The starting design was a 67-residue helical minibinder, modelled against a transposase family protein from Lactobacillaceae with its second helix lying across the target's strands. All structures and binding effects described here were predicted by computation, and none was measured.

Target sequence: MDDSIKDALGITDTRVTFDEKFKQTHSEEITPKGVAYVWNLKLSYPMNCPNCKKRMNYNGTKTVIHQAIPTGTKLNFFRIRKQKYLCKYCGNTEIAMLKDVTALYSFSLTPDQQEANH

Starting binder: MRFTKEQRKEIKPKFKEAVREVKERGEGNMSRFAVMILFQENFDELLDKYDEDDLIDYFLELVRQDN

A model of the two together, with the target as the first chain:
Amino acid sequence: MDDSIKDALGITDTRVTFDEKFKQTHSEEITPKGVAYVWNLKLSYPMNCPNCKKRMNYNGTKTVIHQAIPTGTKLNFFRIRKQKYLCKYCGNTEIAMLKDVTALYSFSLTPDQQEANH
Amino acid sequence: MRFTKEQRKEIKPKFKEAVREVKERGEGNMSRFAVMILFQENFDELLDKYDEDDLIDYFLELVRQDN
Repeated sequence: MDDSIKDALGITDTRVTFDEKFKQTHSEEITPKGVAYVWNLKLSYPMNCPNCKKRMNYNGTKTVIHQAIPTGTKLNFFRIRKQKYLCKYCGNTEIAMLKDVTALYSFSLTPDQQEANH
Repeated sequence: MRFTKEQRKEIKPKFKEAVREVKERGEGNMSRFAVMILFQENFDELLDKYDEDDLIDYFLELVRQDN
């Protein structure tokens, strides 16, 4: 994956890659707040069960969309296909966790919520 | 891939109110991105269990049916 694109998007977790499921690294979407780029990402790494300390099996994925920091007037979203895990010894399940979330935009998505907190 | 009859029996009742609301608002041309946002807000448990593309395909099928 092109590291300069990851740097431009503020992605510091080296385990994040562009998702090969998609032909393009991103798509454009029209949202109520403007035009957005949606970046197609994948997060998968070897994980050991916190209970059994044994290597967990891959167990499908779950896709999550997070709003990312805008670039100028363009909105950015991350569509992240996160690896899911199953421990065959104890049945524990886990999902891949993004190591550093500084690239995510942390603000209320509803203007009414922000006003109520005033 | 399309859901089996058994899977549709589980999923369709869960989608019913959201499908009705989307139809009433005339939003039958929702993008797959917009559907995914709706799913994260309302159907996270289905996203844990089923493929999101299959879920989106089925949801849009229901929205676009004439009852």

At one end of the interface, binder Phe33 rested against target Glu29, Val38, Ile65 and Phe77, while binder Ser31 hydrogen-bonded to Glu29. The binder's Met36, Ile37 and Gln40 also gathered around target Ile65, with Gln40 bonding to its backbone. The other end was polar: binder Asp44 and Asp48 formed salt bridges with target Lys62, binder Glu52 hydrogen-bonded to target Thr63, and binder Asp53 paired with target Lys21. Each round modified the best design so far, termed the parent sequence.

## Round 1: F33Y/D44V/E52K/D53Q

For F33Y/D44V/E52K/D53Q, the model expected binding to fall sharply. The variant could not be placed reliably on the target. It lacked the carboxylates at 44 and 53 that had paired with target Lys62 and Lys21, reversed the charge beside Thr63, and added a hydroxyl to a packed ring. Any of these could have contributed.

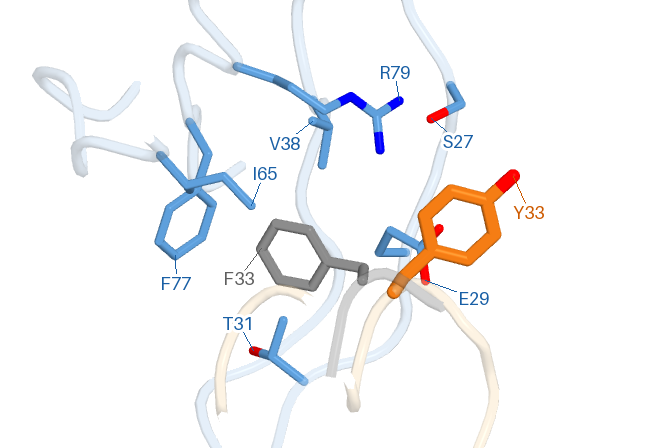
F33Y laid onto the earlier pose near target Glu29, Val38, Ile65 and Phe77, with the old side chain gray, the new one orange and target residues blue. The close-ups each come from a single predicted structure, whose polar contacts are dashed; the text follows the consensus of the predictions, so the two can differ.

## Round 2: A34T

Next to the parent sequence, the A34T variant was predicted to bind about equally well. Neither side chain at this second-helix position made lasting contact with the target, and alanine was retained.

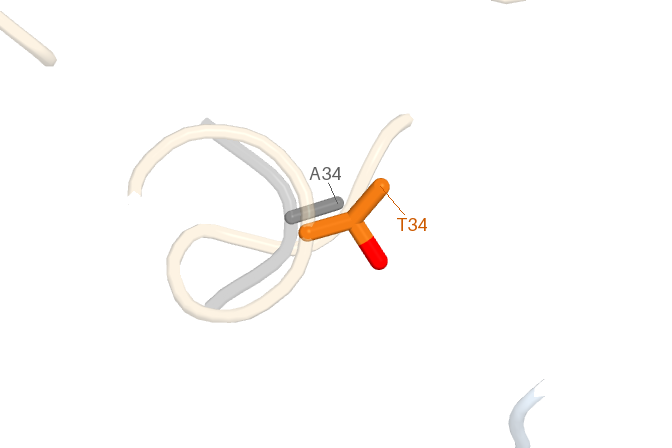
A34T, with no target residue near enough to be drawn.

## Round 3: L47E/D48R/E52Q/D53E

The next combination was L47E/D48R/E52Q/D53E, which greatly worsened predicted binding and left no dependable model of the complex. Arginine replaced an aspartate that had paired with target Lys62, so repulsion was a plausible cause. Its effect could not be separated from the changes at binder positions 47, 52 and 53, previously beside target Lys62, Thr63 and Lys21.

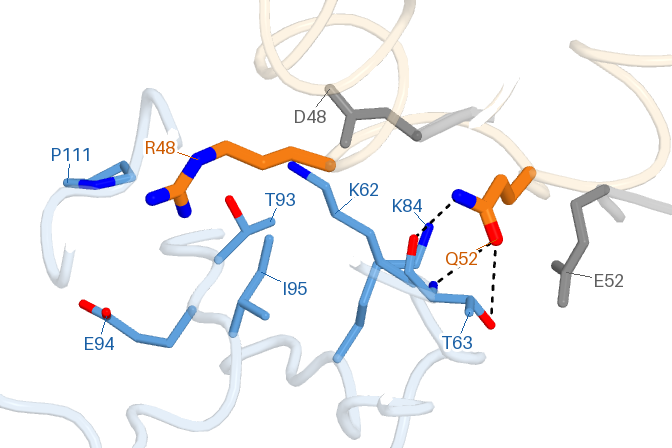
E52Q and D48R, with target Lys62, Thr63, Lys84 and Ile95.

## Round 4: F33I/I37M/L47Q/E52T

For F33I/I37M/L47Q/E52T, binding was expected to drop steeply. The substitutions affected both the hydrophobic cluster around target Ile65 and the polar end near Lys62 and Thr63. Without a trustworthy bound arrangement, the loss could not be traced to either region.

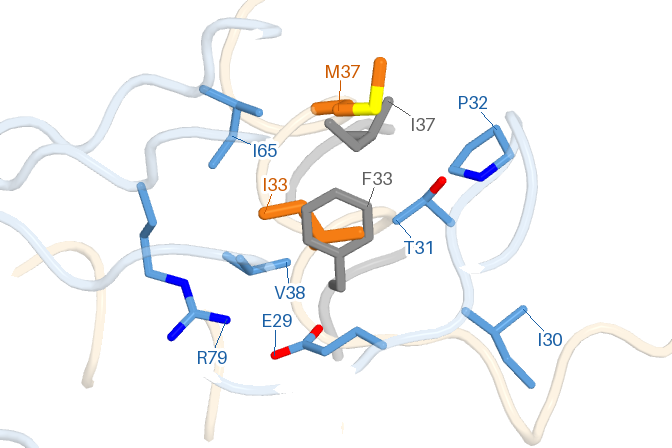
F33I and I37M, with target Glu29, Pro32, Val38 and Ile65.

## Round 5: E52T

Compared with the parent sequence, the E52T variant bound better in the model. Glutamate, at the start of the third helix, had touched and hydrogen-bonded to target Thr63. Threonine kept the packing, bonded to the backbone of Thr63, and formed a main-chain hydrogen bond with target Thr61. Binder Leu47 took over from Asp48 in packing against target Lys62, and the backbones of binder Leu47 and Tyr50 bonded to target Lys84.

The shorter side chain may have let this end settle closer to the strand. E52T, previously part of an unfavorable combination, was carried forward.

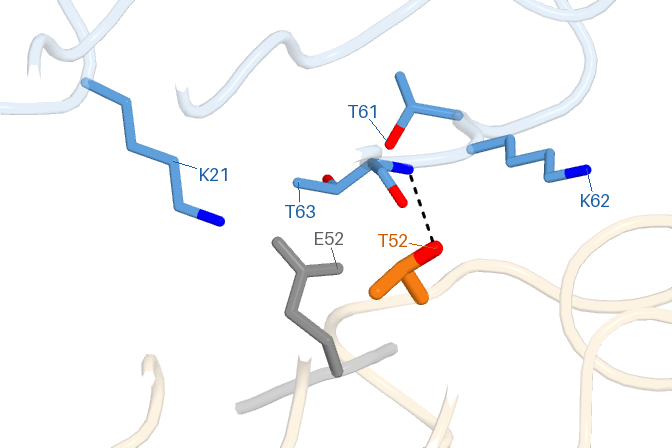
E52T, with target Lys21, Thr61, Lys62 and Thr63.

## Round 6: K14R/A18K/F33I/D48N

This round introduced K14R/A18K/F33I/D48N, which weakened predicted binding considerably. The first-helix positions 14 and 18 stayed out of contact. Binder Ile33 touched target Thr31 in place of Glu29, binder Ser31 switched its hydrogen bond to the backbone of target Ile30, and binder Ile37 lost target Ile65. Binder Asn48 offered target Lys62 a neutral hydrogen bond in place of a salt bridge. Either the shifted packing or the lost charge might have been responsible.

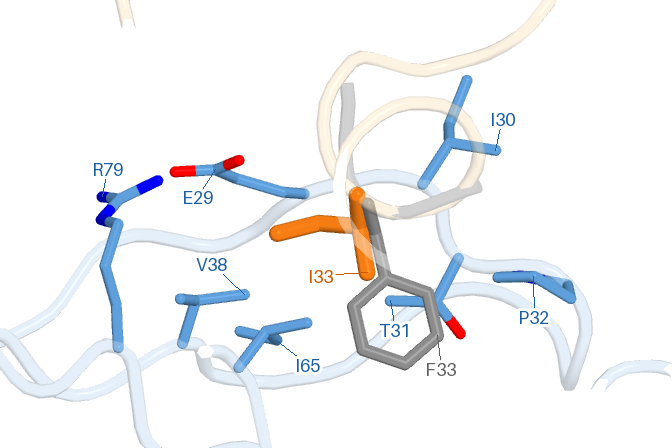
F33I, with the old binder laid onto the new pose near target Glu29, Thr31, Val38 and Ile65.

## Round 7: A34T

For A34T, now alongside Thr52, the model expected binding to hold. Threonine again found no stable partner. A new contact between binder Asp51 and target Gly60 brought no evident benefit, and the parent sequence stood.

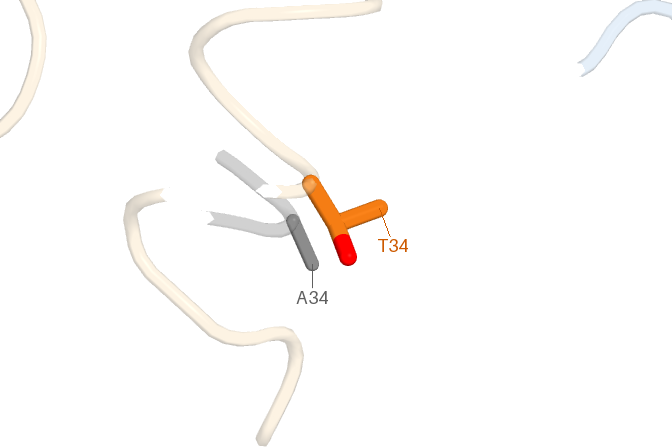
A34T, without any target residue in drawing range.

## Round 8: F33N/L47D/T52S/D53G

Relative to the parent sequence, F33N/L47D/T52S/D53G was predicted to bind far worse, with no well-defined placement. Polar groups replaced the hydrophobic side chains that had met target Ile65 and Lys62. Serine lacked threonine's methyl group, while glycine removed the charge facing target Lys21 and may have loosened the third helix. Their separate costs remained unknown.

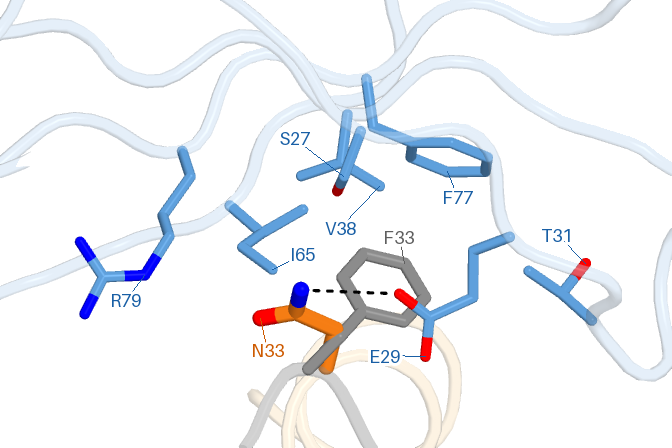
F33N, with target Glu29, Val38, Ile65 and Phe77.

## Round 9: F33I/V35A/D51N/L60K

Next came F33I/V35A/D51N/L60K, which strongly reduced computed binding and left the binder's position uncertain. It removed the ring beside target Phe77 and neutralized the loop aspartate bonded to target Thr61. Binder Val35 and Leu60 had made no persistent target contact, so any effect there may have come through the binder's own fold.

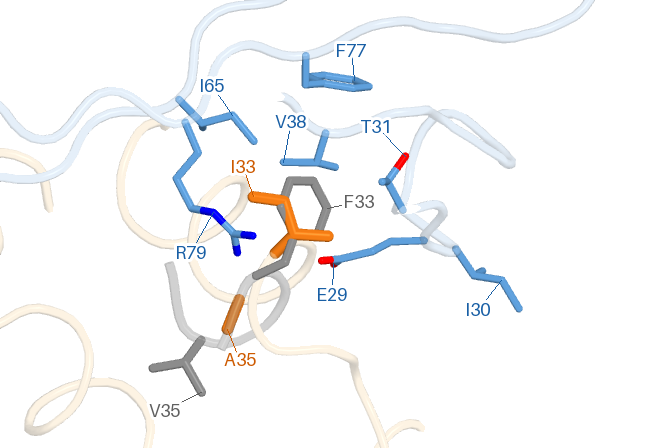
F33I and V35A, with target Glu29, Val38, Ile65 and Phe77.

## Round 10: F33M

For F33M alone, the model expected a large fall in binding. Methionine reached all of the ring's former partners and added target Thr31, while binder Ser31 lost its bond to target Glu29. These modest differences did not explain the size of the effect. A flexible chain probably filled this surface less well than a rigid ring, despite having similar neighbors.

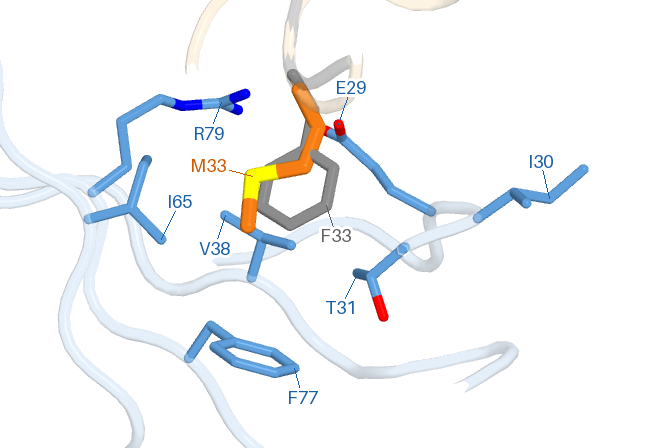
F33M, with target Glu29, Thr31, Val38, Ile65 and Phe77.

## Round 11: S31A/Q40M/L47M/D48E

Beside the parent sequence, S31A/Q40M/L47M/D48E bound much worse in the prediction, and no reliable complex emerged. Binder Ala31 and Met40 could not reproduce the side-chain hydrogen bonds to target Glu29 and the Ile65 backbone. Those losses may have mattered, although the substitutions at 47 and 48 also reshaped the surface facing target Lys62.

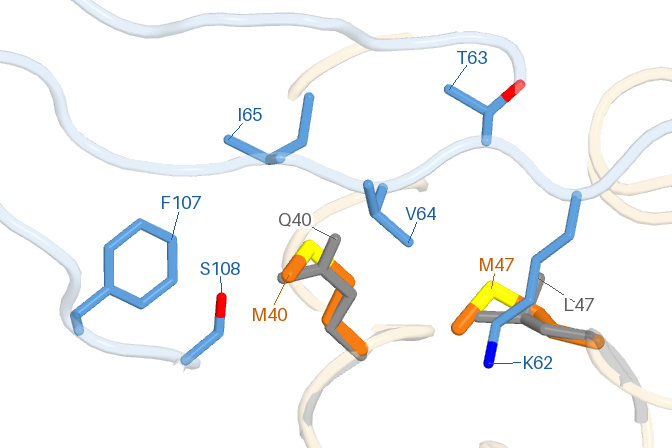
Q40M and L47M laid onto the earlier pose, near target Lys62, Thr63, Val64 and Ile65.

## Round 12: M36L/I37M/K49E/D51N

The following set was M36L/I37M/K49E/D51N, which left predicted binding about the same. Binder Leu36 kept target Thr63 and Ile65 and added Arg79, binder Met37 stayed on Ile65, and position 49 still only grazed target Lys84. Binder Asn51 bonded to target Thr61 but no longer to its backbone, and binder Leu47 lost its bond to Lys84. Small gains and losses may have cancelled, and the set was not retained.

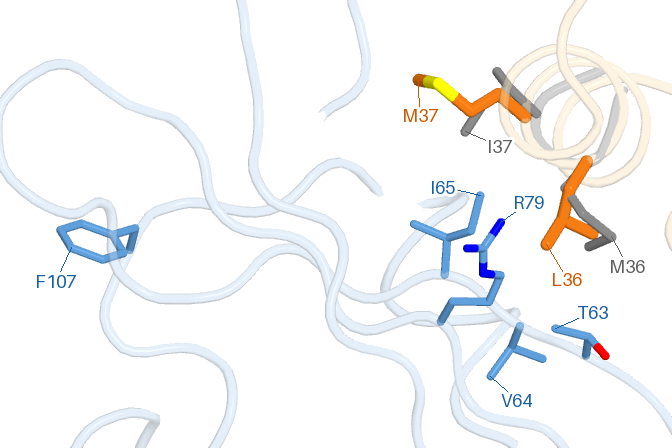
M36L and I37M, with target Thr63, Ile65 and Arg79.

## Round 13: E24R

For E24R, binding was expected to stay level. Neither residue engaged the target from this first-helix site, which probably explained why charge reversal was tolerated. Glutamate was kept.

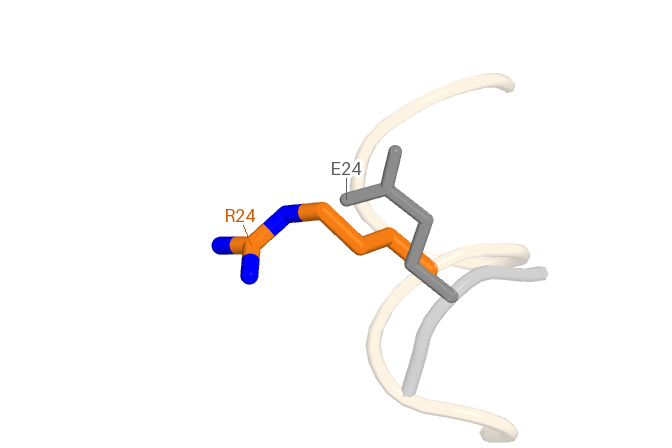
E24R, with no target residue close enough to appear.

## Round 14: E6A/F33I/M36L/I37F

Against the parent sequence, E6A/F33I/M36L/I37F was predicted to bind better. Whereas binder Ile37 had touched only target Ile65, Phe37 also reached Phe77 and the target loop of Thr31, Pro32 and Lys33. Binder Ile33 exchanged target Phe77 for Arg79, which binder Leu36 also contacted. Binder Asp51 gained target Gly60, binder Ser31 lost its bond to target Glu29, and position 6 remained outside the interface.

The new ring may have compensated for the one removed at 33, since earlier F33I combinations had lacked it and fared badly. No substitution was isolated here, and all four were carried forward.

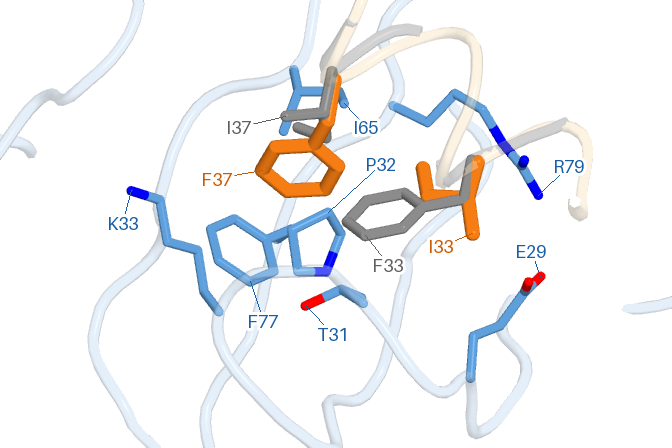
F33I and I37F, with target Thr31, Pro32, Lys33, Ile65, Phe77 and Arg79.

## Round 15: A18K

This round tested A18K, which had little effect on modelled binding. Lysine, like alanine, made no sustained target contact from the first helix, and it was not adopted.

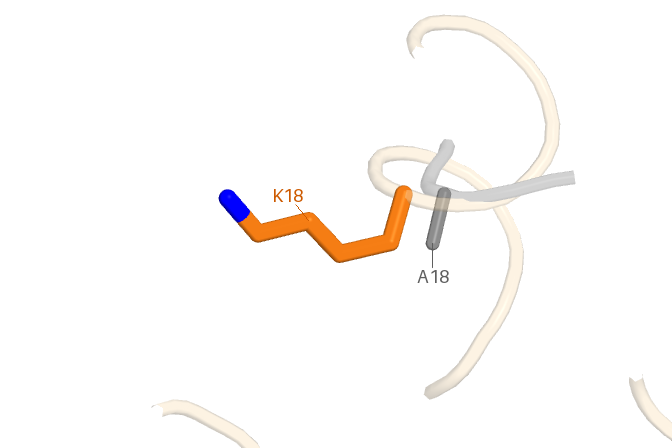
A18K, with the target too distant to be drawn.

## Round 16: F37M

For F37M, the model expected binding to fall. Methionine kept target Pro32, Lys33, Ile65 and Phe77 but lost Thr31. Binder Ile33 moved its contact from target Glu29 to Thr31, and binder Asp51 lost target Gly60. This single substitution supported a contribution from binder Phe37, whose broad face probably suited the target loop better. Phenylalanine was retained.

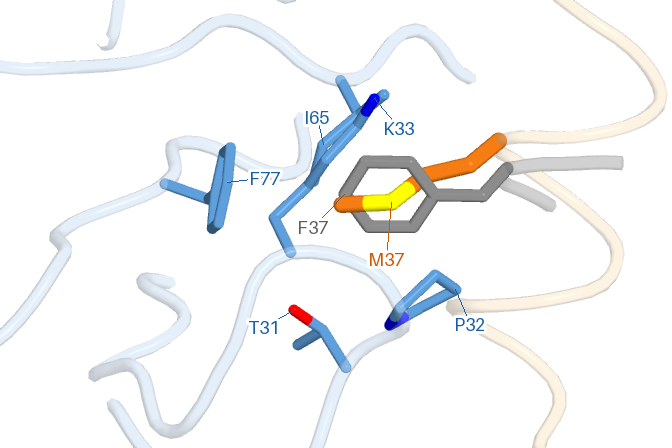
F37M, with target Thr31, Pro32, Lys33, Ile65 and Phe77.

## Round 17: L47M

Next to the parent sequence, the L47M variant was computed to bind about as well. Methionine preserved the packing against target Lys62 and the backbone bond to target Lys84, suggesting that either nonpolar side chain sufficed. Leucine stayed in place.

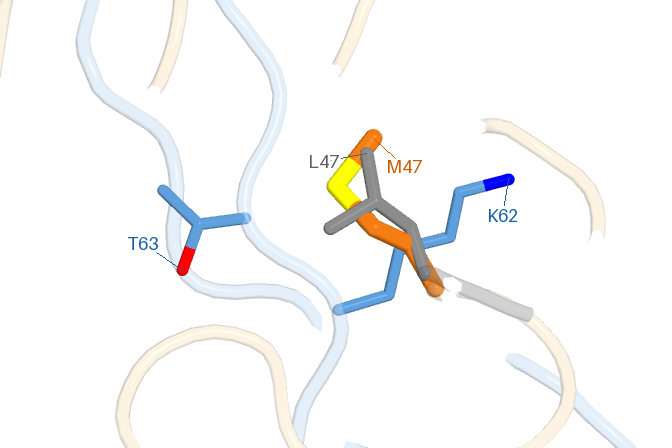
L47M, with target Lys62 and Thr63.

## The resulting interface

The best design came from round 14 and carried E6A/F33I/M36L/I37F/E52T. It was predicted to bind far better than the starting design, through a confidently modelled interface.

Final binder: MRFTKAQRKEIKPKFKEAVREVKERGEGNMSRIAVLFLFQENFDELLDKYDTDDLIDYFLELVRQDN

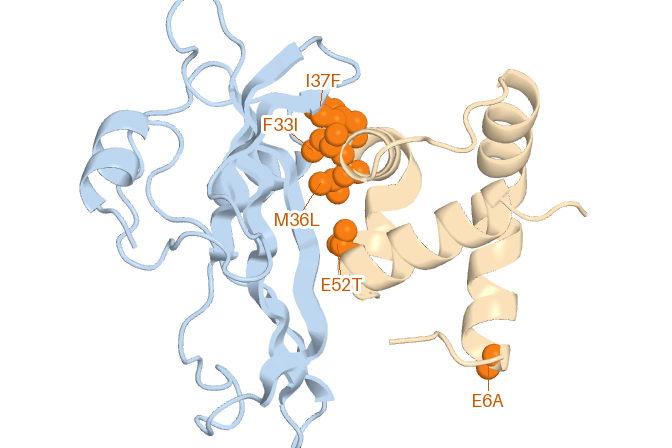
The final complex, with the target pale blue, the binder pale orange and side chains differing from the start shown as orange spheres.

The predictions favored hydrophobic side chains at binder positions 33, 36 and 37 around target Ile65, with phenylalanine at either 33 or 37. The best arrangement combined Ile33, Leu36 and Phe37, with binder Gln40 bonding to the target backbone. At the polar end, they favored threonine over glutamate at 52, against target Thr61 and Thr63. The best design also kept binder Asp44 and Asp48 opposite target Lys62, binder Asp51 bonded to Thr61, and binder Asp53 opposite target Lys21 and Arg81. Position 47 accepted leucine or methionine.

The clearest change to avoid was replacing the interface phenylalanine with methionine. Combinations that removed the salt-bridging aspartates or Gln40 were also disfavored, although those residues were never tested singly. Substitutions at the noncontacting binder positions 18, 24 and 34 offered no predicted gain.